Target: HicB-like antitoxin of toxin-antitoxin system domain-containing protein (unclassified Parcubacteria group), possibly a single domain: MTRNIKVNKKIKMEVETLYGTFQVILEPEPDMGGYMVTVPKRPDVISWGKTQAHARRMAKEAIECSVEGEMLITFEKEGIVTIKKQRLSLA

Starting nanobody binder, numbered sequentially along the chain: EVQLVESGGGLVQTGDSLRLSCAASGSNYPPLLMAWFRQAPGKQRELVARVDSEGDTDYADFAKVRFTISRDTAKQTVYLQMSSLRPEDTAVYYCAVLDLKGKYWGQGTQVTVSS

Predicted complex (target, then binder):
């Protein structure tokens, strides 16, 4: 009898965001179900979705949040904006 | 180092209710997914319920009516309310957390349901 070979189910897709199109990789989560989401161009962006469609939406949101966070930090360093928090005031 | 500590298990009678708790400590990252699993003697570990970062829940077929998963984001704690317990619910119940760094398991808490 032929031994069953485990098949890796990495799913590559492109996700359109406000800041461009990003390749994302979905991998089934073997214990908890759903899909882990990674973004090669943004390795610090990791998410999860119960279906491929849900994972795509979560990836879009996570990528946009990451890009927007970087933009705000850059704008603050350049003096373009002031990031205000309840406990902190910046010039 | 993330630590998961389950509590609330014990010996109960058929028809009783129990509430399991799992507190995550040492975590620097918000959970993407929190879940309960169980393992009866001689059986494979199986998913009971999960809750995602949006609060959406999913249940195994055996748990859909009798069990409720919930979370307290402020305390980084997940709960499993078990009602109408039956002898076949006897198992070690494990908490699991998935965050951006990995998947973590608790030690387990024993639930024993007598006739």
């Amino acid at each position: 009898m032929t031994r069953n070979i485990k098949v890796n189910k990495k799913i590559k897709m492109e996700v359109e965001t406000l800041y461009g199109t990003f390749q994302v990789i979905l991998e089934p989560e073997p214990d908890m179900g759903g899909y882990m989401v990674t973004v090669p161009k943004r390795p610090d962006v990791i998410s999860w979705g119960k279906t491929q469609a849900h994972a795509r939406r979560m990836a879009k949101e996570a990528i946009e949040c990451s890009v927007e966070g970087e933009m705000l930090i850059t704008f603050e360093k350049e003096g373009i904006v002031t990031i205000k928090k309840q406990r902190l005031s910046l010039a | 180092e993330v630590q998961l500590v389950e509590s609330g298990g014990g010996l109960v009678q058929t028809g009783d209710s129990l509430r399991l708790s799992c507190a995550a400590s040492g975590s620097n990252y918000p959970p993407l997914l929190m879940a309960w699993f169980r393992q009866a003697p001689g059986k494979q570990r199986e998913l009971v319920a999960r809750v995602d970062s949006e609060g959406d829940t999913d249940y195994a077929d055996f748990a859909k009516v009798r069990f409720t998963i919930s979370r307290d984001t402020a305390k980084q704690t997940v709960y499993l309310q078990m009602s109408s317990l039956r002898p076949e619910d006897t198992a070690v119940y494990y908490c699991a957390v998935l965050d951006l760094k990995g998947k973590y398991w608790g030690q387990g808490t024993q639930v024993t349901v007598s006739s």

All structures and outcomes here are computed, and none has been checked by experiment.

## Tyrosine at 58

Q: The binder's Asp58, in CDR2, forms a salt bridge with target Lys50. What does tyrosine in its place do?

A: Predicted binding is weaker, so the starting design remains the baseline. The variant has no reliable pose, but losing the charge pair is a plausible cause.

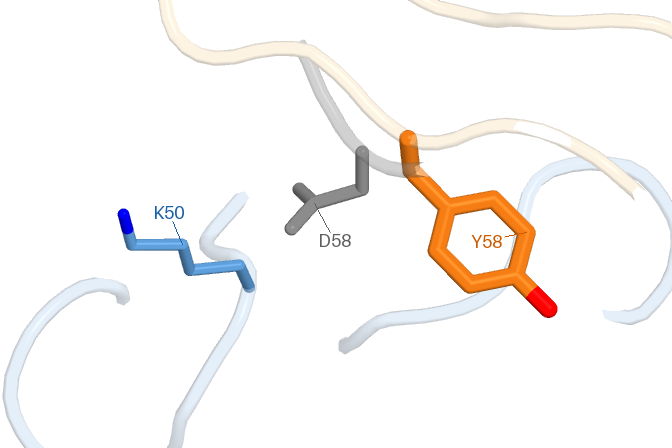
Tyrosine in place of Asp58 near target Lys50, with the old side chain gray, the new one orange and target residues blue. Each close-up shows one of several predicted models, with close polar atoms joined by dashes; a bond that most other predictions lack is treated as absent in the text.

## Histidine at 103

Q: Binder Lys103, in CDR3, forms salt bridges with target Glu29 and Asp31 and lies against Asp31 and Met32. Can histidine substitute?

A: It is predicted to destabilize the complex greatly, and no dependable pose emerges. Shorter and mostly uncharged, histidine probably cannot pair with both acids.

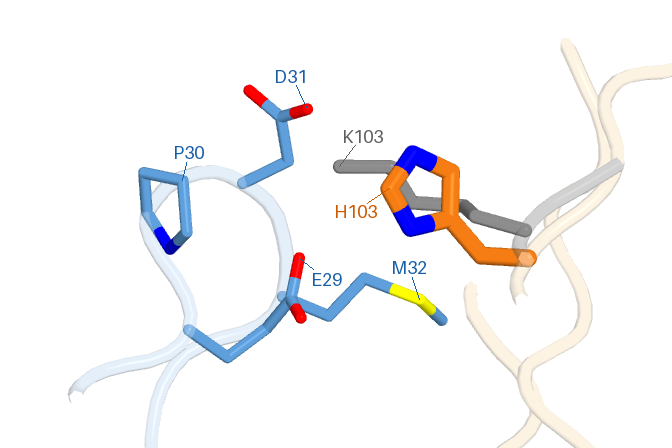
Histidine in place of Lys103, with target Glu29, Asp31 and Met32.

## Serine at 32, asparagine at 33

Q: In CDR1, Leu32 touches target Ser47, and Leu33 touches target Met32 and Trp48. What about serine in place of Leu32 and asparagine in place of Leu33?

A: The variant comes out far behind in the prediction, with its placement uncertain. Small polar side chains likely cover this hydrophobic patch poorly, though either mutation could be responsible.

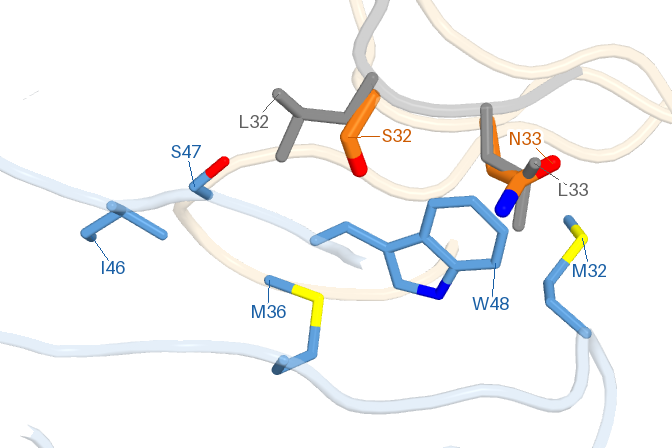
Serine and asparagine in place of Leu32 and Leu33, with target Met32, Ser47 and Trp48.

## Glutamine at 32, phenylalanine at 33

Q: At the same patch, how do glutamine in place of Leu32 and phenylalanine in place of Leu33 fare?

A: The modelled interaction gets much weaker. Without a trustworthy pose, added polarity at 32 and added bulk at 33 both remain possible causes.

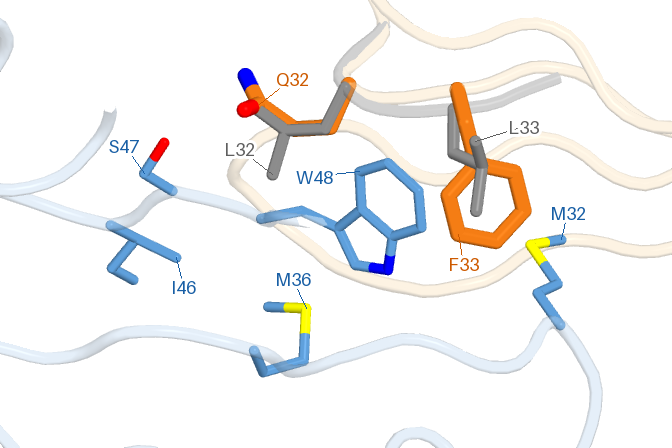
Glutamine and phenylalanine in place of Leu32 and Leu33, laid onto the earlier design's pose near target Met32, Ser47 and Trp48.

## Tryptophan at 58

Q: What happens with tryptophan in place of Asp58, the partner of target Lys50?

A: The mutation is predicted to be harmful. Trp58 makes no lasting contact, although binder Leu47 now meets target Met32. Neither aromatic ring seems to make up for the salt bridge.

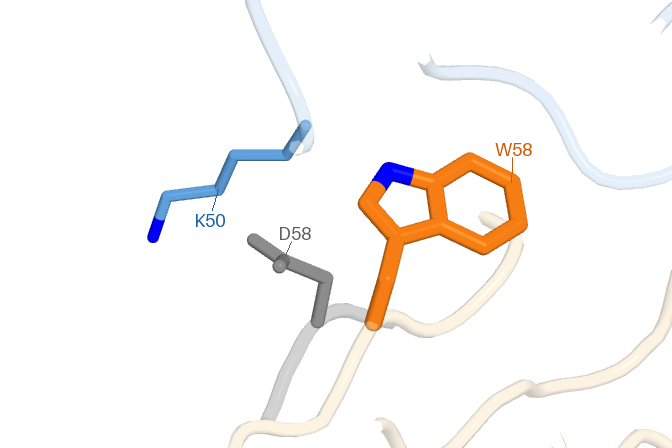
Tryptophan in place of Asp58, with target Lys50.

## Tyrosine at 56, isoleucine at 98

Q: CDR2's Asp56 also pairs with target Lys50, while CDR3's Leu98 rests on target Met32, Met36 and Trp48. What follows from tyrosine in place of Asp56 and isoleucine in place of Leu98?

A: Predicted binding weakens. Tyr56 has no stable partner, Ile98 trades Trp48 for target Glu29, and binder Lys103 leaves target Met32. The lost charge pair, the altered packing or both may matter.

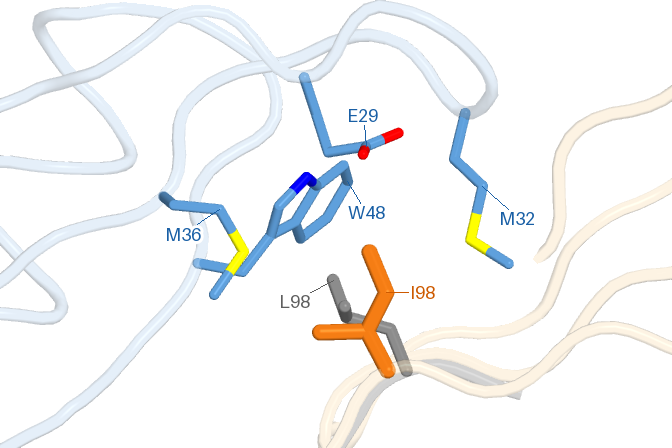
Isoleucine in place of Leu98, with target Glu29, Met32, Met36 and Trp48.

## Glycine at 100

Q: Leu100, in CDR3, leans on target Ile46. What does glycine in its place do?

A: It is predicted to stabilize the complex and joins the baseline. Gly100 only grazes Ile46, so contacts do not explain the gain. Perhaps a more flexible loop settles better.

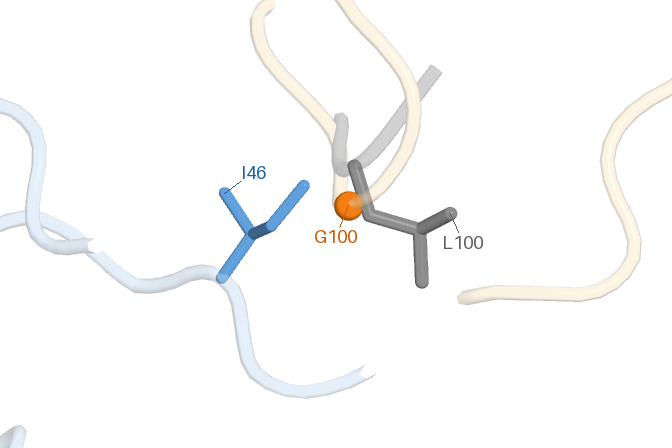
Glycine in place of Leu100, with target Ile46.

## Phenylalanine at 52 and 97

Q: CDR2's Asp52 sits against target Trp48, and CDR3's Val97 brushes target Met32. What about phenylalanine in place of each?

A: This variant comes out behind in the prediction. Phe52 reaches target Trp48, Lys50 and His54, while Phe97 still only brushes Met32. Binder Phe37 and Trp105 lose target Asp31, with Trp105 moving to Met32, so added bulk may disturb the framework's fit.

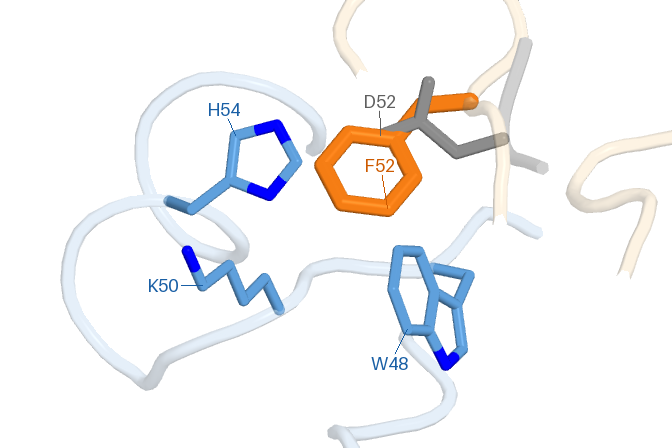
Phenylalanine in place of Asp52, with target Trp48, Lys50 and His54.

## Aspartate at 103

Q: Lys103 bridges target Glu29 and Asp31. What does aspartate in its place do?

A: The modelled interaction gets weaker. Asp103 touches target Met32 but lies near both acids, which likely repel it. Binder Arg45 picks up a salt bridge to Asp31, while binder Glu54 nears the like-charged target Glu61.

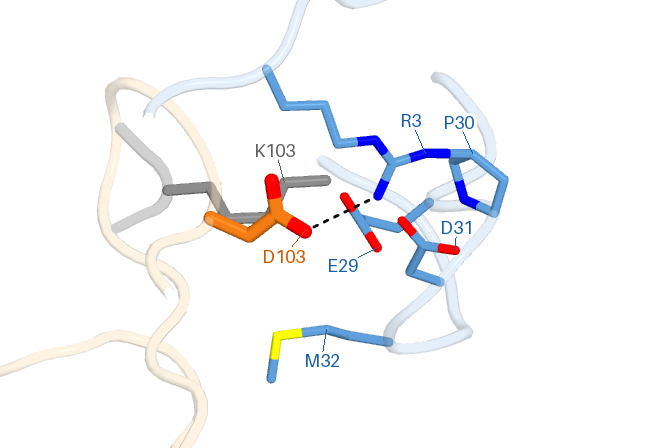
Aspartate in place of Lys103, with target Glu29, Asp31 and Met32.

## Threonine at 32, glycine at 52

Q: Leu32 now touches target Ser47 and Trp48, and Asp52 touches Trp48 too. How do threonine in place of Leu32 and glycine in place of Asp52 fare?

A: Together they are predicted to destabilize the complex. Thr32 keeps only Ser47, Gly52 loses steady contact, and binder Glu54 approaches target Glu61. Uncovering Trp48 is a likely cost.

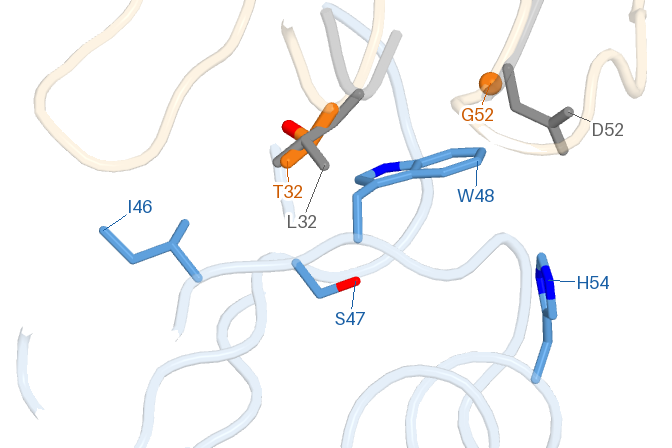
Threonine and glycine in place of Leu32 and Asp52, with target Ser47 and Trp48.

## Glutamate at 52

Q: What about glutamate in place of Asp52, against target Trp48?

A: Predicted binding is weaker. Glu52 keeps Trp48, both it and binder Asp56 pair with target Lys50, and binder Leu98 gains target Glu29. However, binder Glu54 loses its hydrogen bond to target His54, suggesting that the longer side chain shifts CDR2 unfavorably.

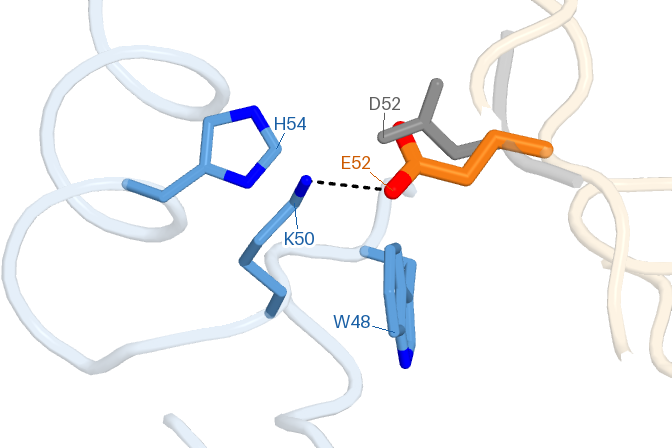
Glutamate in place of Asp52, with target Trp48, Lys50 and His54.

## Tryptophan at 50

Q: CDR2's Arg50 hydrogen-bonds to the backbone of target Met32 and lies along target Trp48. Can tryptophan take its place?

A: The mutation is predicted to be very harmful, leaving no well-defined pose. A rigid ring probably cannot reproduce arginine's combination of reach, hydrogen bonding and packing.

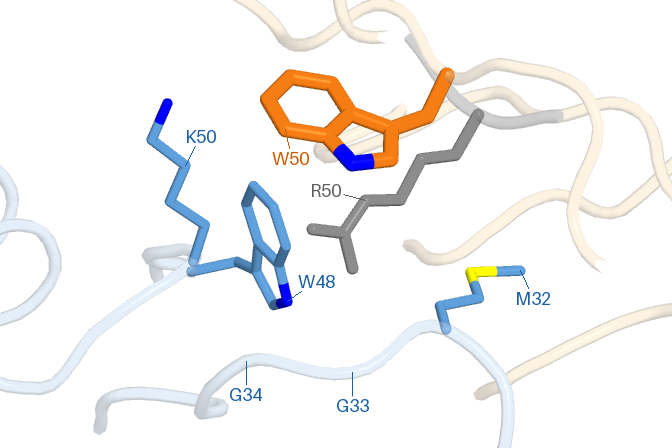
Tryptophan in place of Arg50, with target Met32 and Trp48.

## Tyrosine at 103

Q: How does tyrosine in place of Lys103 suit target Glu29 and Asp31, the lysine's partners?

A: Predicted binding is far weaker, and the pose is unresolved. Every replacement here gives up the positive charge. Both rings fare worse than aspartate, so shape may matter too.

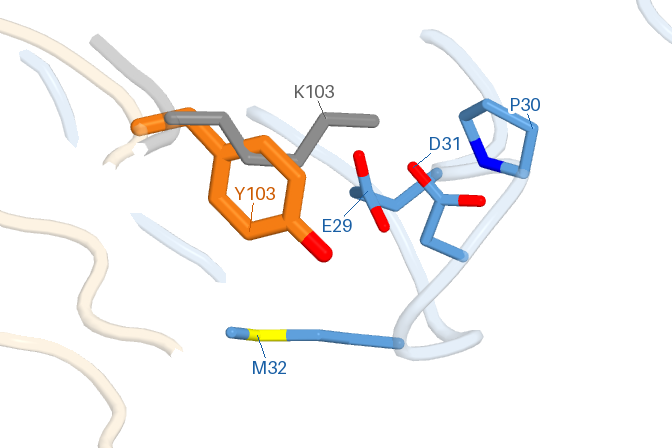
Tyrosine in place of Lys103, with target Glu29, Asp31 and Met32.

## Glycine at 99

Q: Asp99, in CDR3, has no consistent target contact. What does glycine in its place do?

A: It is predicted to be harmless but no help, and the baseline stands. Gly99 also stays clear of the target, which may explain this, although binder Asp56 regains target Lys50.

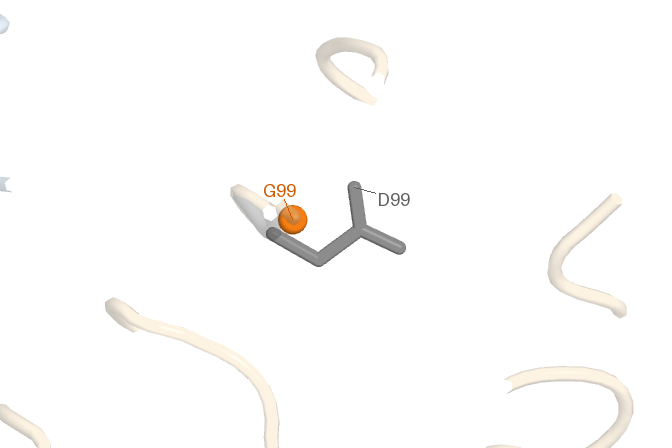
Glycine in place of Asp99, with no target residue close enough to draw.

## Isoleucine at 53, proline at 57

Q: In CDR2, Ser53 skims target Met58, and Thr57 has no steady partner. What about isoleucine in place of Ser53 and proline in place of Thr57?

A: The pair comes out ahead in the prediction and joins Gly100 in the baseline. Contacts are essentially unchanged and offer no explanation. Proline might stiffen the loop, but neither mutation is tested alone.

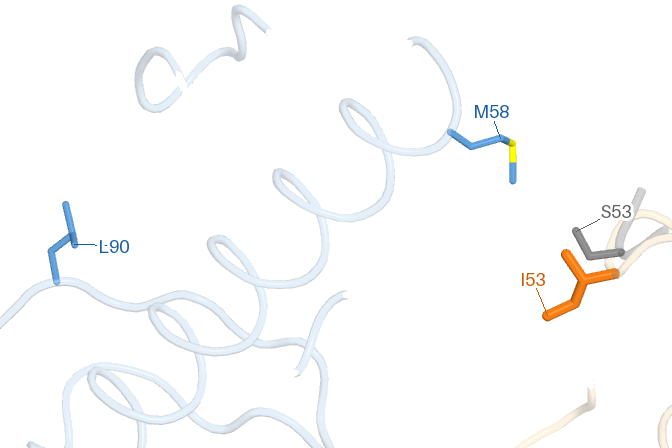
Isoleucine in place of Ser53, with target Met58 and Leu90.

## Phenylalanine at 33, arginine at 98

Q: Leu33 and Leu98 both cover target Met32 and Trp48, and Leu98 also meets target Glu29 and Met36. What do phenylalanine in place of Leu33 and arginine in place of Leu98 do?

A: The modelled interaction weakens. Phe33 keeps both contacts, while Arg98 pairs with Glu29 and retains Met36 but loses Met32 and Trp48. Binder Ala96 and Trp105 gain Met32, Phe37 loses target Asp31, and Asp58 touches target Lys50 without a salt bridge. The new charge pair may not repay these losses.

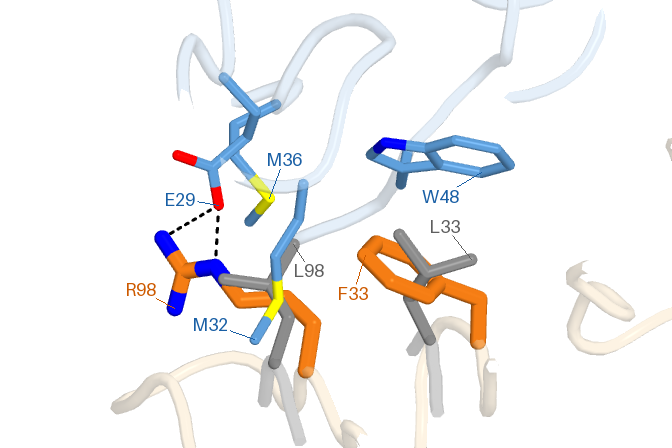
Phenylalanine and arginine in place of Leu33 and Leu98, with target Glu29, Met32, Met36 and Trp48.

## Glycine at 29, glutamine at 99

Q: CDR1's Tyr29 makes no lasting target contact, and Asp99 now grazes target Met36. What about glycine in place of Tyr29 and glutamine in place of Asp99?

A: Predicted binding is stronger, and both are kept. Neither new residue steadily touches the target, but binder Lys101 now rests on target Ile46, hinting at an indirect effect on loop shape.

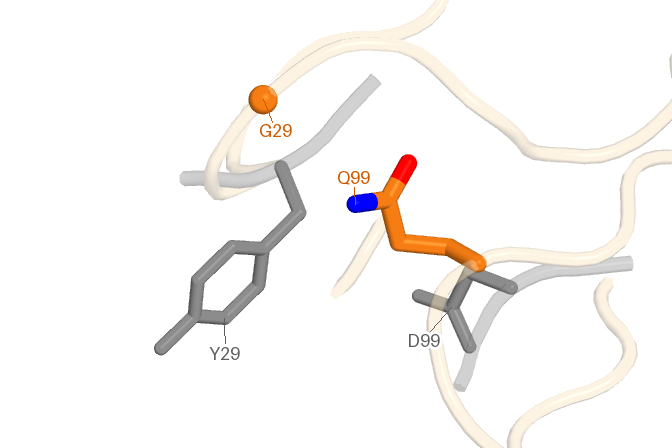
Glycine and glutamine in place of Tyr29 and Asp99, with no target residue close enough to draw.

## What this target wants

The best design carries Gly29, Ile53, Pro57, Gln99 and Gly100. It has a confidently modelled interface and comes out far ahead of the start in the prediction.

Final sequence: EVQLVESGGGLVQTGDSLRLSCAASGSNGPPLLMAWFRQAPGKQRELVARVDIEGDPDYADFAKVRFTISRDTAKQTVYLQMSSLRPEDTAVYYCAVLQGKGKYWGQGTQVTVSS

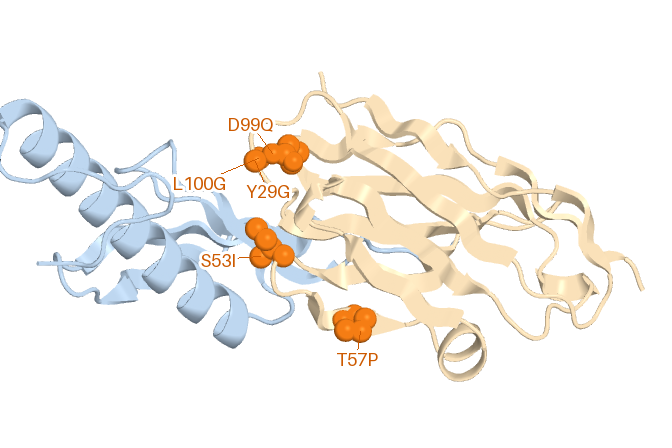
The final complex, with the target pale blue, the binder pale orange and the mutated side chains as orange spheres.

The predictions favor long, positively charged side chains at binder positions 103 and 50: lysine for target Glu29 and Asp31, and arginine for target Trp48 and the Met32 backbone. Framework Phe37, Arg45 and Trp105 also meet target Asp31, though none was varied.

Binder leucines at 32, 33 and 98 cover the largely hydrophobic surface around target Met32, Met36, Ile46 and Trp48 and appear worth keeping, although they were only mutated in pairs. In CDR2, the predictions favor the short Asp52, with Glu54 hydrogen-bonded to target His54. Aspartate at 58 also beats aromatic rings, though its salt bridge does not persist in the final model.

The modelled gains come from loop positions with little remaining target contact. The predictions argue against rings at 50, 58 or 103, an acid at 103, and uncovering target Trp48, even in exchange for a salt bridge.